# Residue changes at the interface of a helical minibinder and a GyrI-like domain protein

## The covered surface

The surface covered by the binder combines a greasy helical face, a neighboring strand, a loop with exposed nonpolar side chains, and patches of acidic and basic residues. It belongs to the target, a GyrI-like domain-containing protein from Chitinibacter. The binder is a 66-residue helical minibinder. All structures and all effects on binding described here were computed from models, and none has been tested by experiment.

Target sequence: MKVTVQQLPPTRVAYLHQVGPYDDSIGRLWQQFMGQLQALQLPFLQHFGISYDNPLQTPPEQCRYATATEVGADFVASGEMQTMEMPGGLYACAEFTGLPDDCRAVWQNLLTEWLPNSDYVFDCERAGFEHYLPTDCFDQQTGAFSCRLCAPVKVRQ

Starting binder sequence: SEKLKKYLGSLSEKELNAYLNMLMIAYARDPKDYARKRGKKLTREEALKEIREIAEELRKIWEEER

Computed backbone of the complex, before any changes:
């Protein structure tokens, strides 16, 4: 597993979100989101997938997920799409390639093996995310894809 | 592992809660996949119960190590 620590800048994003159980509806949200980005002819700079809520503590009907894309200062959101500022900062980013079912093991290794052996600690003030770049791949037939799984960190004090 | 135990013990309670939340999101986002990867035939509720027990065990380690 390849992990890099990256300083990401604050990033203005346009996003869609859903509220409801974390299940295959997330894939449908991504399909809807990508269709809207294509219709708006937005360039693909960065995408983010953000799970906000812990399913062990948050009722399924209240769990929030967002699909987000970087936009410029001139972008004006309409319809269901909204904008927000993602805070940036240091992230421990695990390179991922595989099927959706394989993500959990990479997150587990990042948080329970890599992070404890590093000079970094988890930053409780920021959300983690899936980070997608134009160089990433997606195999429509198998569902295999690539991204970075990014955990917010600080240098150990 | 001993490194994990020391790491957990270094966290404030607020930091531990956020760390566990992120780790548990990863585990609990697909409870049936959790069960499949462990070679178990669990219902969704049974898998969530096991994942909750993992979180409780990590919190206990934090209490012992802090």
């Amino acid at each position: 597993m390849k992990v890099t620590v990256q300083q990401l800048p604050p990033t203005r994003v346009a996003y869609l979100h859903q509220v409801g159980p974390y299940d295959d509806s997330i894939g449908r949200l991504w399909q809807q989101f990508m269709g809207q980005l294509q219709a708006l002819q937005l360039p693909f700079l960065q995408h983010f997938g953000i799970s906000y809520d812990n399913p062990l503590q948050t009722p399924p009907e209240q769990c929030r997920y967002a699909t987000a894309t970087e936009v410029g200062a001139d972008f004006v959101a309409s319809g269901e799409m909204q904008t927000m500022e993602m805070p940036g900062g240091l992230y421990a980013c695990a390179e991922f390639t595989g099927l959706p079912d394989d993500c959990r093991a990479v997150w587990q290794n990042l948080l329970t093996e890599w992070l404890p052996n590093s000079d970094y600690v988890f930053d409780c003030e920021r959300a983690g995310f899936e980070h997608y770049l134009p160089t990433d791949c997606f195999d429509q037939q198998t569902g295999a894809f690539s991204c970075r799984l990014c955990a917010p960190v600080k240098v150990r004090q | 592992s001993e490194k994990l135990k020391k790491y957990l013990g270094s966290l404030s309670e607020k930091e531990l809660n956020a760390y566990l939340n992120m780790l548990m999101i990863a585990y609990a986002r697909d409870p049936k996949d959790y069960a499949r990867k462990r070679g178990k035939k669990l219902t969704r509720e049974e898998a969530l119960k096991e994942i909750r027990e993992i979180a409780e065990e990590l919190r206990k380690i934090w209490e012992e190590e802090r």

In the starting model, helix 2 of the binder supplied most of the contacts. Its Tyr19, Met22 and Leu23 lay against the target's Trp107, Leu111, Thr112 and Phe122, while Met24, Ile25 and Ala28 met the target loop from Asp53 to Leu56. Helix 1 reached target residues Leu115, Pro116 and Val121 through Tyr7. At the start of helix 3, charged binder residues faced the target's Asp101, Asp102 and Arg104.

Each variant was compared with the parent, meaning the best design up to that point. A variant became the new parent only if it was predicted to bind better.

## L4F

The first variant changed Leu4, in helix 1 of the binder, to Phe. Leu4 had packed against the target's Thr112 and Pro116. L4F, applied to this binder, was predicted to yield a looser binder of the target. The model did not settle on a reliable placement for Phe4, so its contacts cannot be read. Phe is bulkier than Leu, and the space beside Thr112 and Pro116 may not have accommodated it.

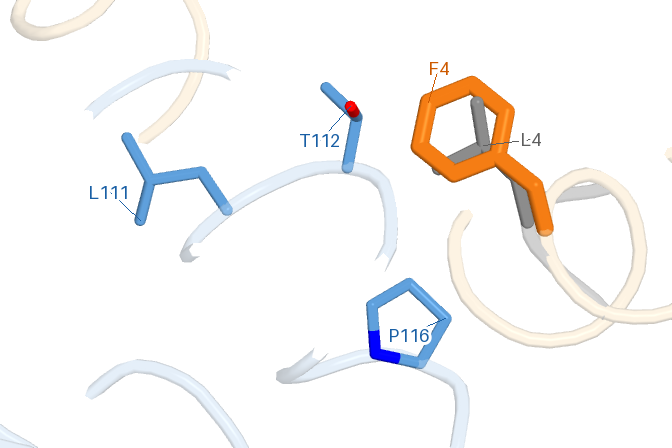
Close-up of L4F laid onto the earlier design's pose, with the old side chain in gray, the new one in orange and target residues Leu111, Thr112 and Pro116 in blue. Here and below, any dashes link polar atoms that lie close in one sampled model; a bond that most other predictions lack is treated as absent in the text.

## Y7L

This variant changed Tyr7, also in helix 1. The Tyr ring had packed on the target's Leu115, Pro116 and Val121, and its side chain had hydrogen-bonded to the backbone of Phe122. Relative to the parent, Y7L was predicted to make the interaction with the target weaker. The position of Leu7 was uncertain in the model. Leu is nonpolar but has neither an aromatic ring nor a hydroxyl, so it could not have replaced the hydrogen bond, which probably contributed to the loss.

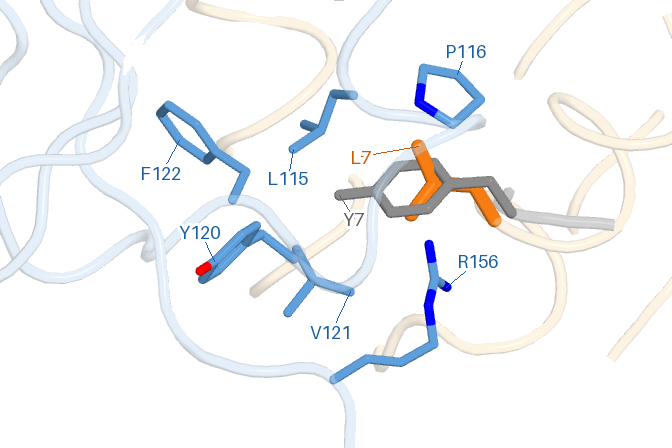
Close-up of Y7L with target residues Leu115, Pro116, Tyr120, Val121, Phe122 and Arg156.

## Y34R

Tyr34, in helix 3 of the binder, was changed to Arg. In the parent it had made only marginal contact with the target's Arg104. Put simply, Y34R was expected to make this binder stick to the target less tightly. No dependable pose emerged for Arg34. A likely reason is charge: the change placed a second positive side chain in the neighborhood of Arg104.

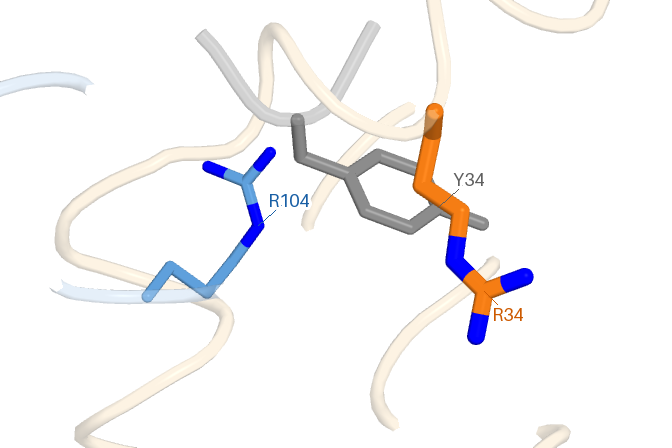
Close-up of Y34R laid onto the earlier design's pose, with target residue Arg104.

## Y19L

Here Tyr19, in helix 2, became Leu. Tyr19 had packed on the target's Leu111 and Phe122 and hydrogen-bonded to the backbone of Leu111. When introduced into this binder, Y19L was predicted to impair binding to the target. The new side chain was not confidently placed. Leu keeps some nonpolar character but cannot form a side-chain hydrogen bond, and it offers less surface than Tyr; both losses may have mattered.

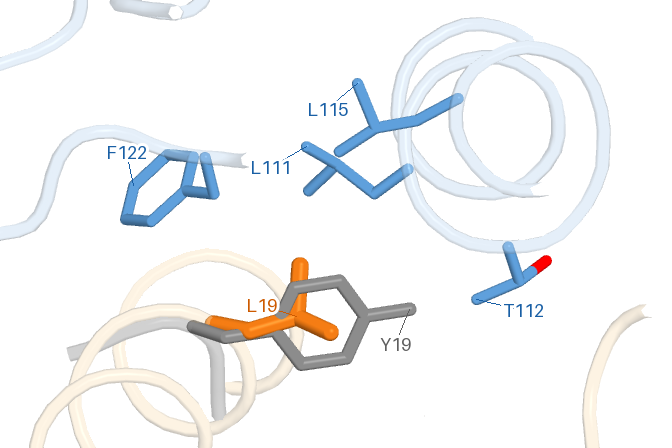
Close-up of Y19L with target residues Leu111, Thr112, Leu115 and Phe122.

## Y19W and Y27L

This variant paired two changes in helix 2. Tyr19 was replaced by Trp, and Tyr27, which had packed on the target's Arg104 and Gln108 and hydrogen-bonded to Gln108, was replaced by Leu. Y19W and Y27L together, applied to this binder, were predicted to yield a much tighter binder of the target, and both were carried forward.

Trp19 kept the hydrogen bond to the backbone of Leu111 and the packing on Leu111 and Phe122, and it added contact with Thr112. Leu27 kept only the packing on Arg104. The larger aromatic surface of Trp19 offers a plausible reason, but the pair was not separated, so neither change can be credited alone.

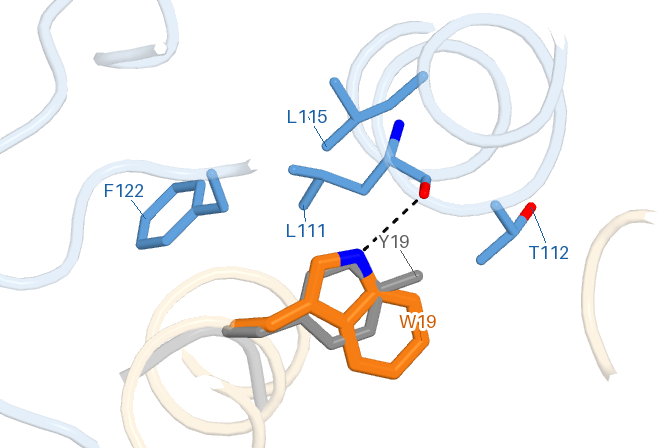
Close-up of Y19W with target residues Leu111, Thr112, Leu115 and Phe122.

## M24Q

Met24, in helix 2, was changed to Gln. In the parent it had packed on Leu56 in the target loop. Relative to the parent, M24Q was predicted to make the interaction with the target weaker. Gln24 still touched Leu56 and gained a hydrogen bond to the target's Asn54, while the binder's Asn21 lost its packing on that same Asn54. The new hydrogen bond apparently did not repay the cost of setting a polar side chain against Leu56.

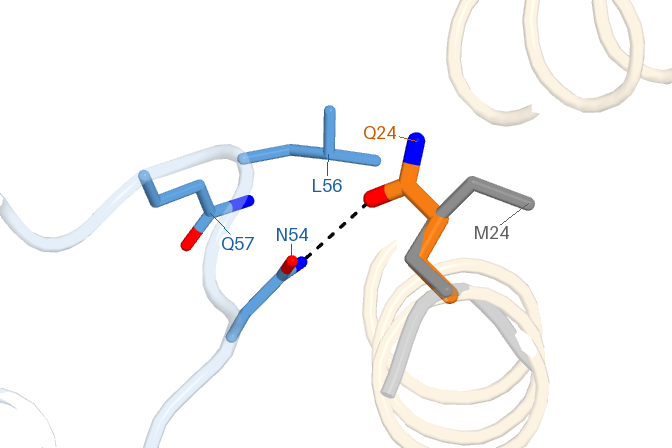
Close-up of M24Q with target residues Asn54, Leu56 and Gln57.

## A18M and D33E

Two separate sites changed in this variant. Ala18, in helix 2, had packed on the target's Phe122 and Cys124. Asp33, in helix 3, had formed a salt bridge with the target's Arg104 while lying close to Asp101, which carries the same charge. Put simply, A18M with D33E was expected to make this binder stick to the target far less tightly.

Met18 touched the same two residues as Ala18. Glu33 stayed near Asp101 but lost the salt bridge with Arg104, and the binder's Arg36 lost its own with Asp101. Keeping the repulsion without the attraction may explain part of the decline, though the effect of Met18 could not be told apart.

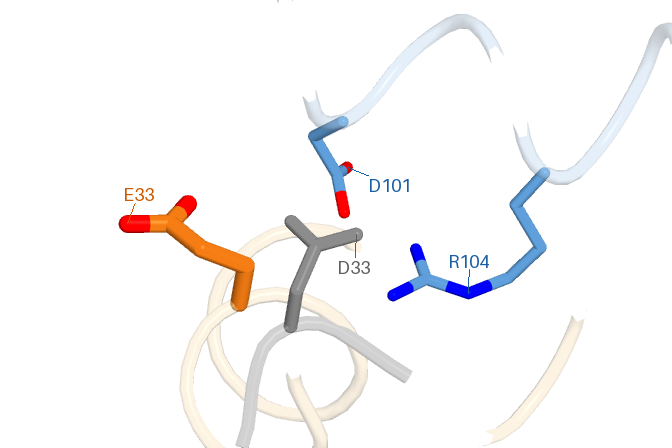
Close-up of D33E with target residues Asp101 and Arg104.

## L4N and L27D

This variant placed polar side chains at two nonpolar positions. In the parent, Leu4 packed on the target's Thr112 and Leu27 on Arg104. When introduced into this binder, L4N and L27D together were predicted to impair binding to the target severely. Neither Asn4 nor Asp27 was placed with confidence. Loss of nonpolar surface at both sites is the likeliest cause; the opposite charges of Asp27 and Arg104 did not offset it.

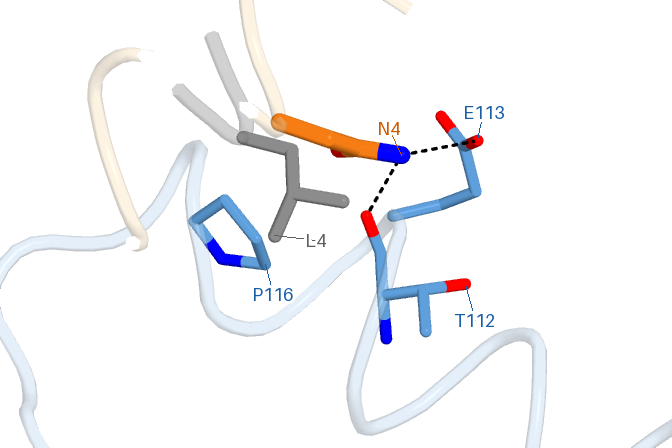
Close-up of L4N with target residues Thr112, Glu113 and Pro116.

## K14E and D30N

Both changes altered charge. Lys14, in helix 2, had packed on the target's Cys124 and formed a salt bridge with Glu125. Asp30, in the loop after that helix, had sat close to the like-charged Asp101. K14E with D30N, applied to this binder, was predicted to yield a binder of the target about equivalent to the parent, so neither change was kept.

Glu14 still packed on Cys124 but lost the salt bridge, while Asn30 formed a hydrogen bond to Asp101. A loss at one site and a gain at the other may have roughly cancelled, which the pair alone cannot prove.

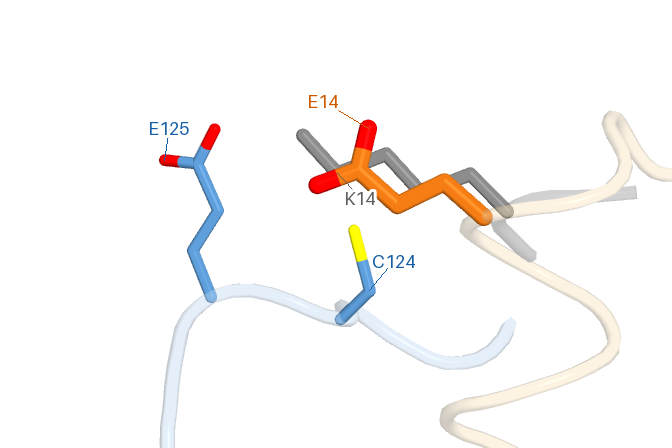
Close-up of K14E with target residues Cys124 and Glu125.

## I54V

Ile54, in helix 4, was changed to Val, a slightly smaller nonpolar residue. Ile54 had made no steady contact with the target. Relative to the parent, I54V was predicted to make the interaction with the target stronger, and it was carried forward. Val54 did not touch the target either. Elsewhere, the binder's Arg29 gained a hydrogen bond to Ser51 and Tyr34 packed on Arg104, whereas Arg36 lost its salt bridge with Asp101. These mixed shifts do not clearly explain the improvement.

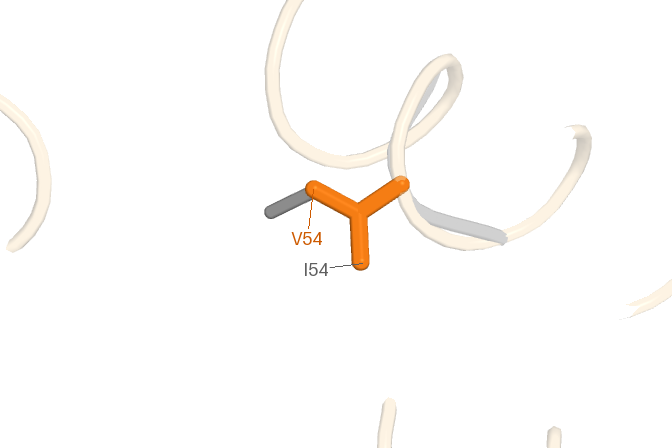
Close-up of I54V, with no target residue close enough to be drawn.

## A26I and E53K

Ala26, in helix 2, had packed on the target's Trp107, while Glu53, in helix 4, had no steady target contact. Put simply, A26I with E53K was expected to make this binder stick to the target more tightly, and both changes entered the parent. Ile26 kept the contact with Trp107 and also packed on Arg104; Lys53 remained without contact. The larger nonpolar side chain at position 26 is a reasonable explanation, but a contribution from E53K cannot be excluded.

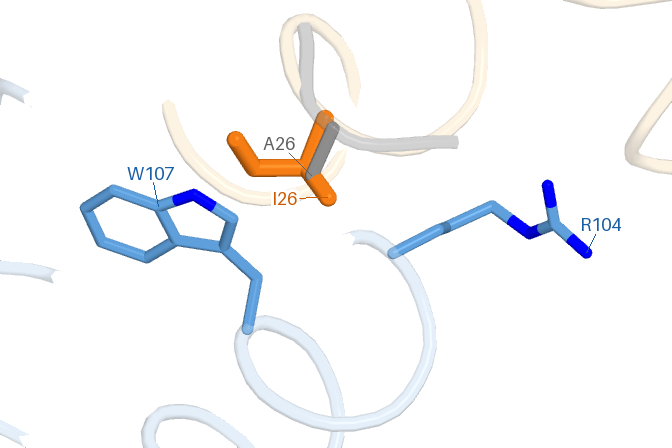
Close-up of A26I with target residues Arg104 and Trp107.

## R38Q and L48W

Arg38, in helix 3, had only grazed the target's Gln108, and Leu48, in helix 4, had packed on Leu56. When introduced into this binder, R38Q and L48W together were predicted to impair binding to the target severely. Gln38 made no steady contact. Trp48 still packed on Leu56 and added Pro55, so the contacts do not account for the decline. The bulk of Trp may have been poorly tolerated there, but this remains a guess.

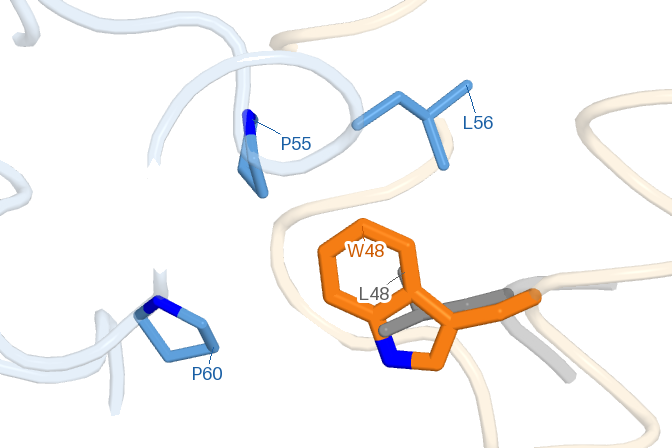
Close-up of L48W with target residues Pro55, Leu56 and Pro60.

## R44E and L48N

Position 48 changed again, this time with Arg44 of the same helix, which had lightly touched the target's Pro55 and Pro60. R44E with L48N, applied to this binder, was predicted to yield a much looser binder of the target. Glu44 lost its light contact, and Asn48 still reached Leu56. Farther away, Trp19 lost its packing on Phe122 and Leu23 its packing on Thr112. A polar side chain against Leu56 is a plausible weakness, although the role of R44E was not isolated.

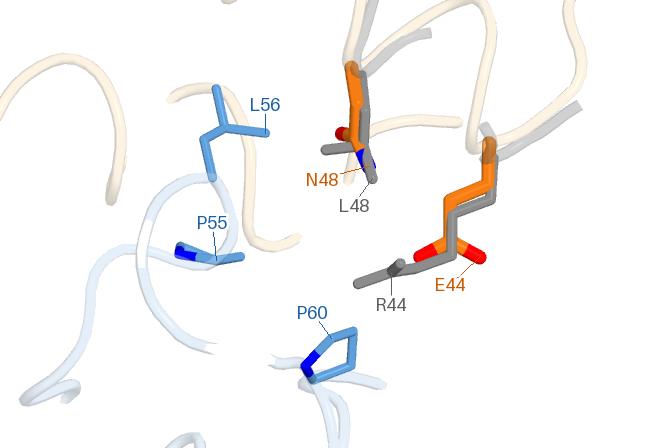
Close-up of L48N and R44E with target residues Pro55, Leu56 and Pro60.

## D33G, K41E and K49E

Three changes were combined. Asp33 had packed on and formed a salt bridge with the target's Arg104, again close to Asp101. Lys41, in a loop, and Lys49, in helix 4, had made no steady target contact. Relative to the parent, D33G, K41E and K49E together were predicted to make the interaction with the target stronger, and all three were retained.

Gly33 formed a hydrogen bond to Arg104 through its backbone, and the two new Glu residues stayed clear of the target. Removing a negative charge from beside Asp101 may have helped, despite the lost salt bridge. The shares of the three changes are unknown.

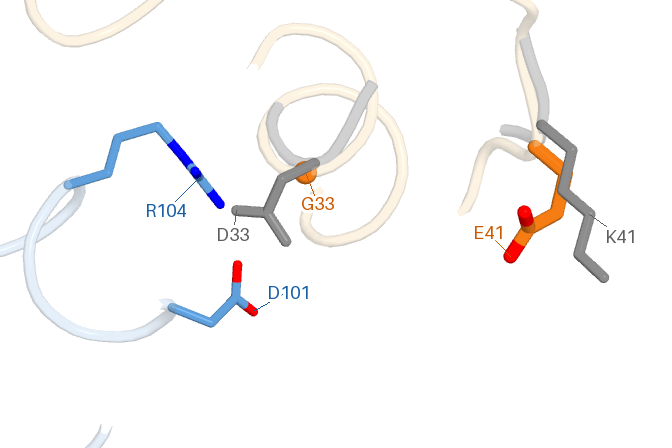
Close-up of D33G and K41E with target residues Asp101 and Arg104.

## Y7F and Y34R

Tyr7 was now changed to Phe, together with a second test of Arg at position 34. Tyr7 packed on the target's Leu115, Pro116, Val121 and Arg156 and hydrogen-bonded to the backbone of Phe122; Tyr34 packed on Arg104. Put simply, Y7F with Y34R was expected to make this binder stick to the target far less tightly. Neither new side chain had a trustworthy position. Phe7 retains the ring but lacks the hydroxyl needed for the hydrogen bond, and Arg34 again brings positive charge toward Arg104. Either could have contributed.

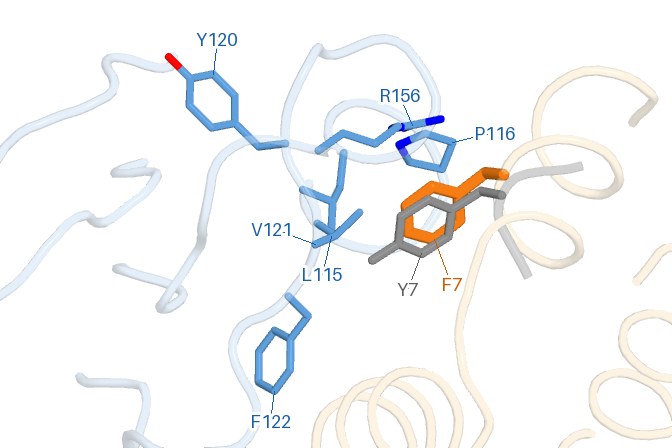
Close-up of Y7F with target residues Leu115, Pro116, Tyr120, Val121, Phe122 and Arg156.

## L4E and R38E

Leu4, packed on the target's Thr112, was changed to Glu, and Arg38, without steady contact in the parent, was also changed to Glu. When introduced into this binder, L4E and R38E together were predicted to impair binding to the target severely. The model left both side chains poorly defined. Placing a charge where a nonpolar residue had packed is the more obvious liability, but R38E may also have played a part.

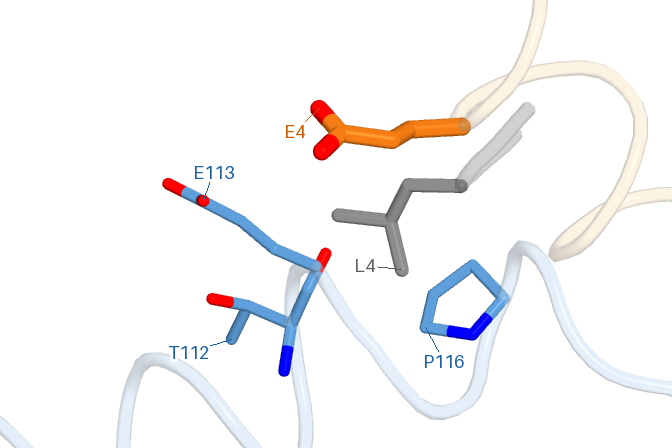
Close-up of L4E with target residues Thr112, Glu113 and Pro116.

## The resulting design

The best design overall was the D33G, K41E and K49E variant, which also carried Y19W, A26I, Y27L, E53K and I54V. It was predicted to bind far more tightly than the starting design.

Final binder sequence: SEKLKKYLGSLSEKELNAWLNMLMIILARDPKGYARKRGKELTREEALEEIRKVAEELRKIWEEER

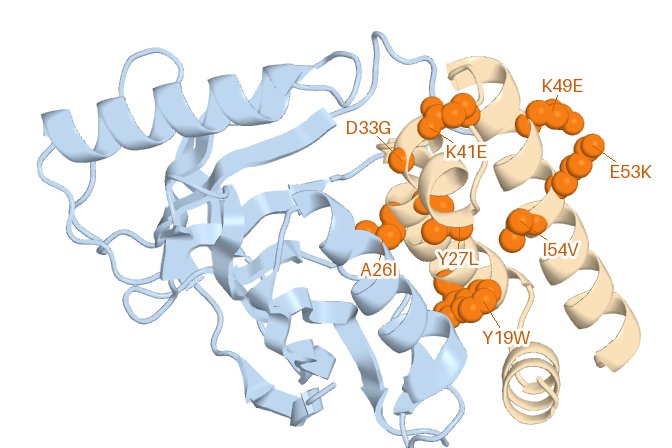
The whole final complex, with the target in pale blue, the binder in pale orange and the side chains that differ from the start as orange spheres.

## What this target wants from a binder

The predictions favor a nonpolar, partly aromatic helix 2 against the target's Trp107, Leu111, Thr112 and Phe122. Position 19 appears to need a large aromatic side chain that can also hydrogen-bond to the backbone of Leu111: Trp did well alongside Y27L, and Leu alone did poorly. Ile26 and Leu27 suit the area around Trp107 and Arg104, though each arrived with another change.

In helix 1, the predictions favor Leu at position 4 over Phe, and probably over Asn or Glu, which were tried only in combinations. They favor Tyr at position 7, where both ring and hydroxyl seem useful. Near the target's Leu56, Met24 was preferred to Gln, and Leu48 was probably better than Trp or Asn.

Around Asp101 and Arg104, charge needs care. Arg at position 34 is best avoided, and Gly33 looked favorable within its group of three, whereas Glu33 appeared in a much weaker pair. Lys14 and Asp30 may be more adjustable, but they were changed only together. Finally, I54V is a reminder that a residue away from the interface can matter in the predictions without a visible reason.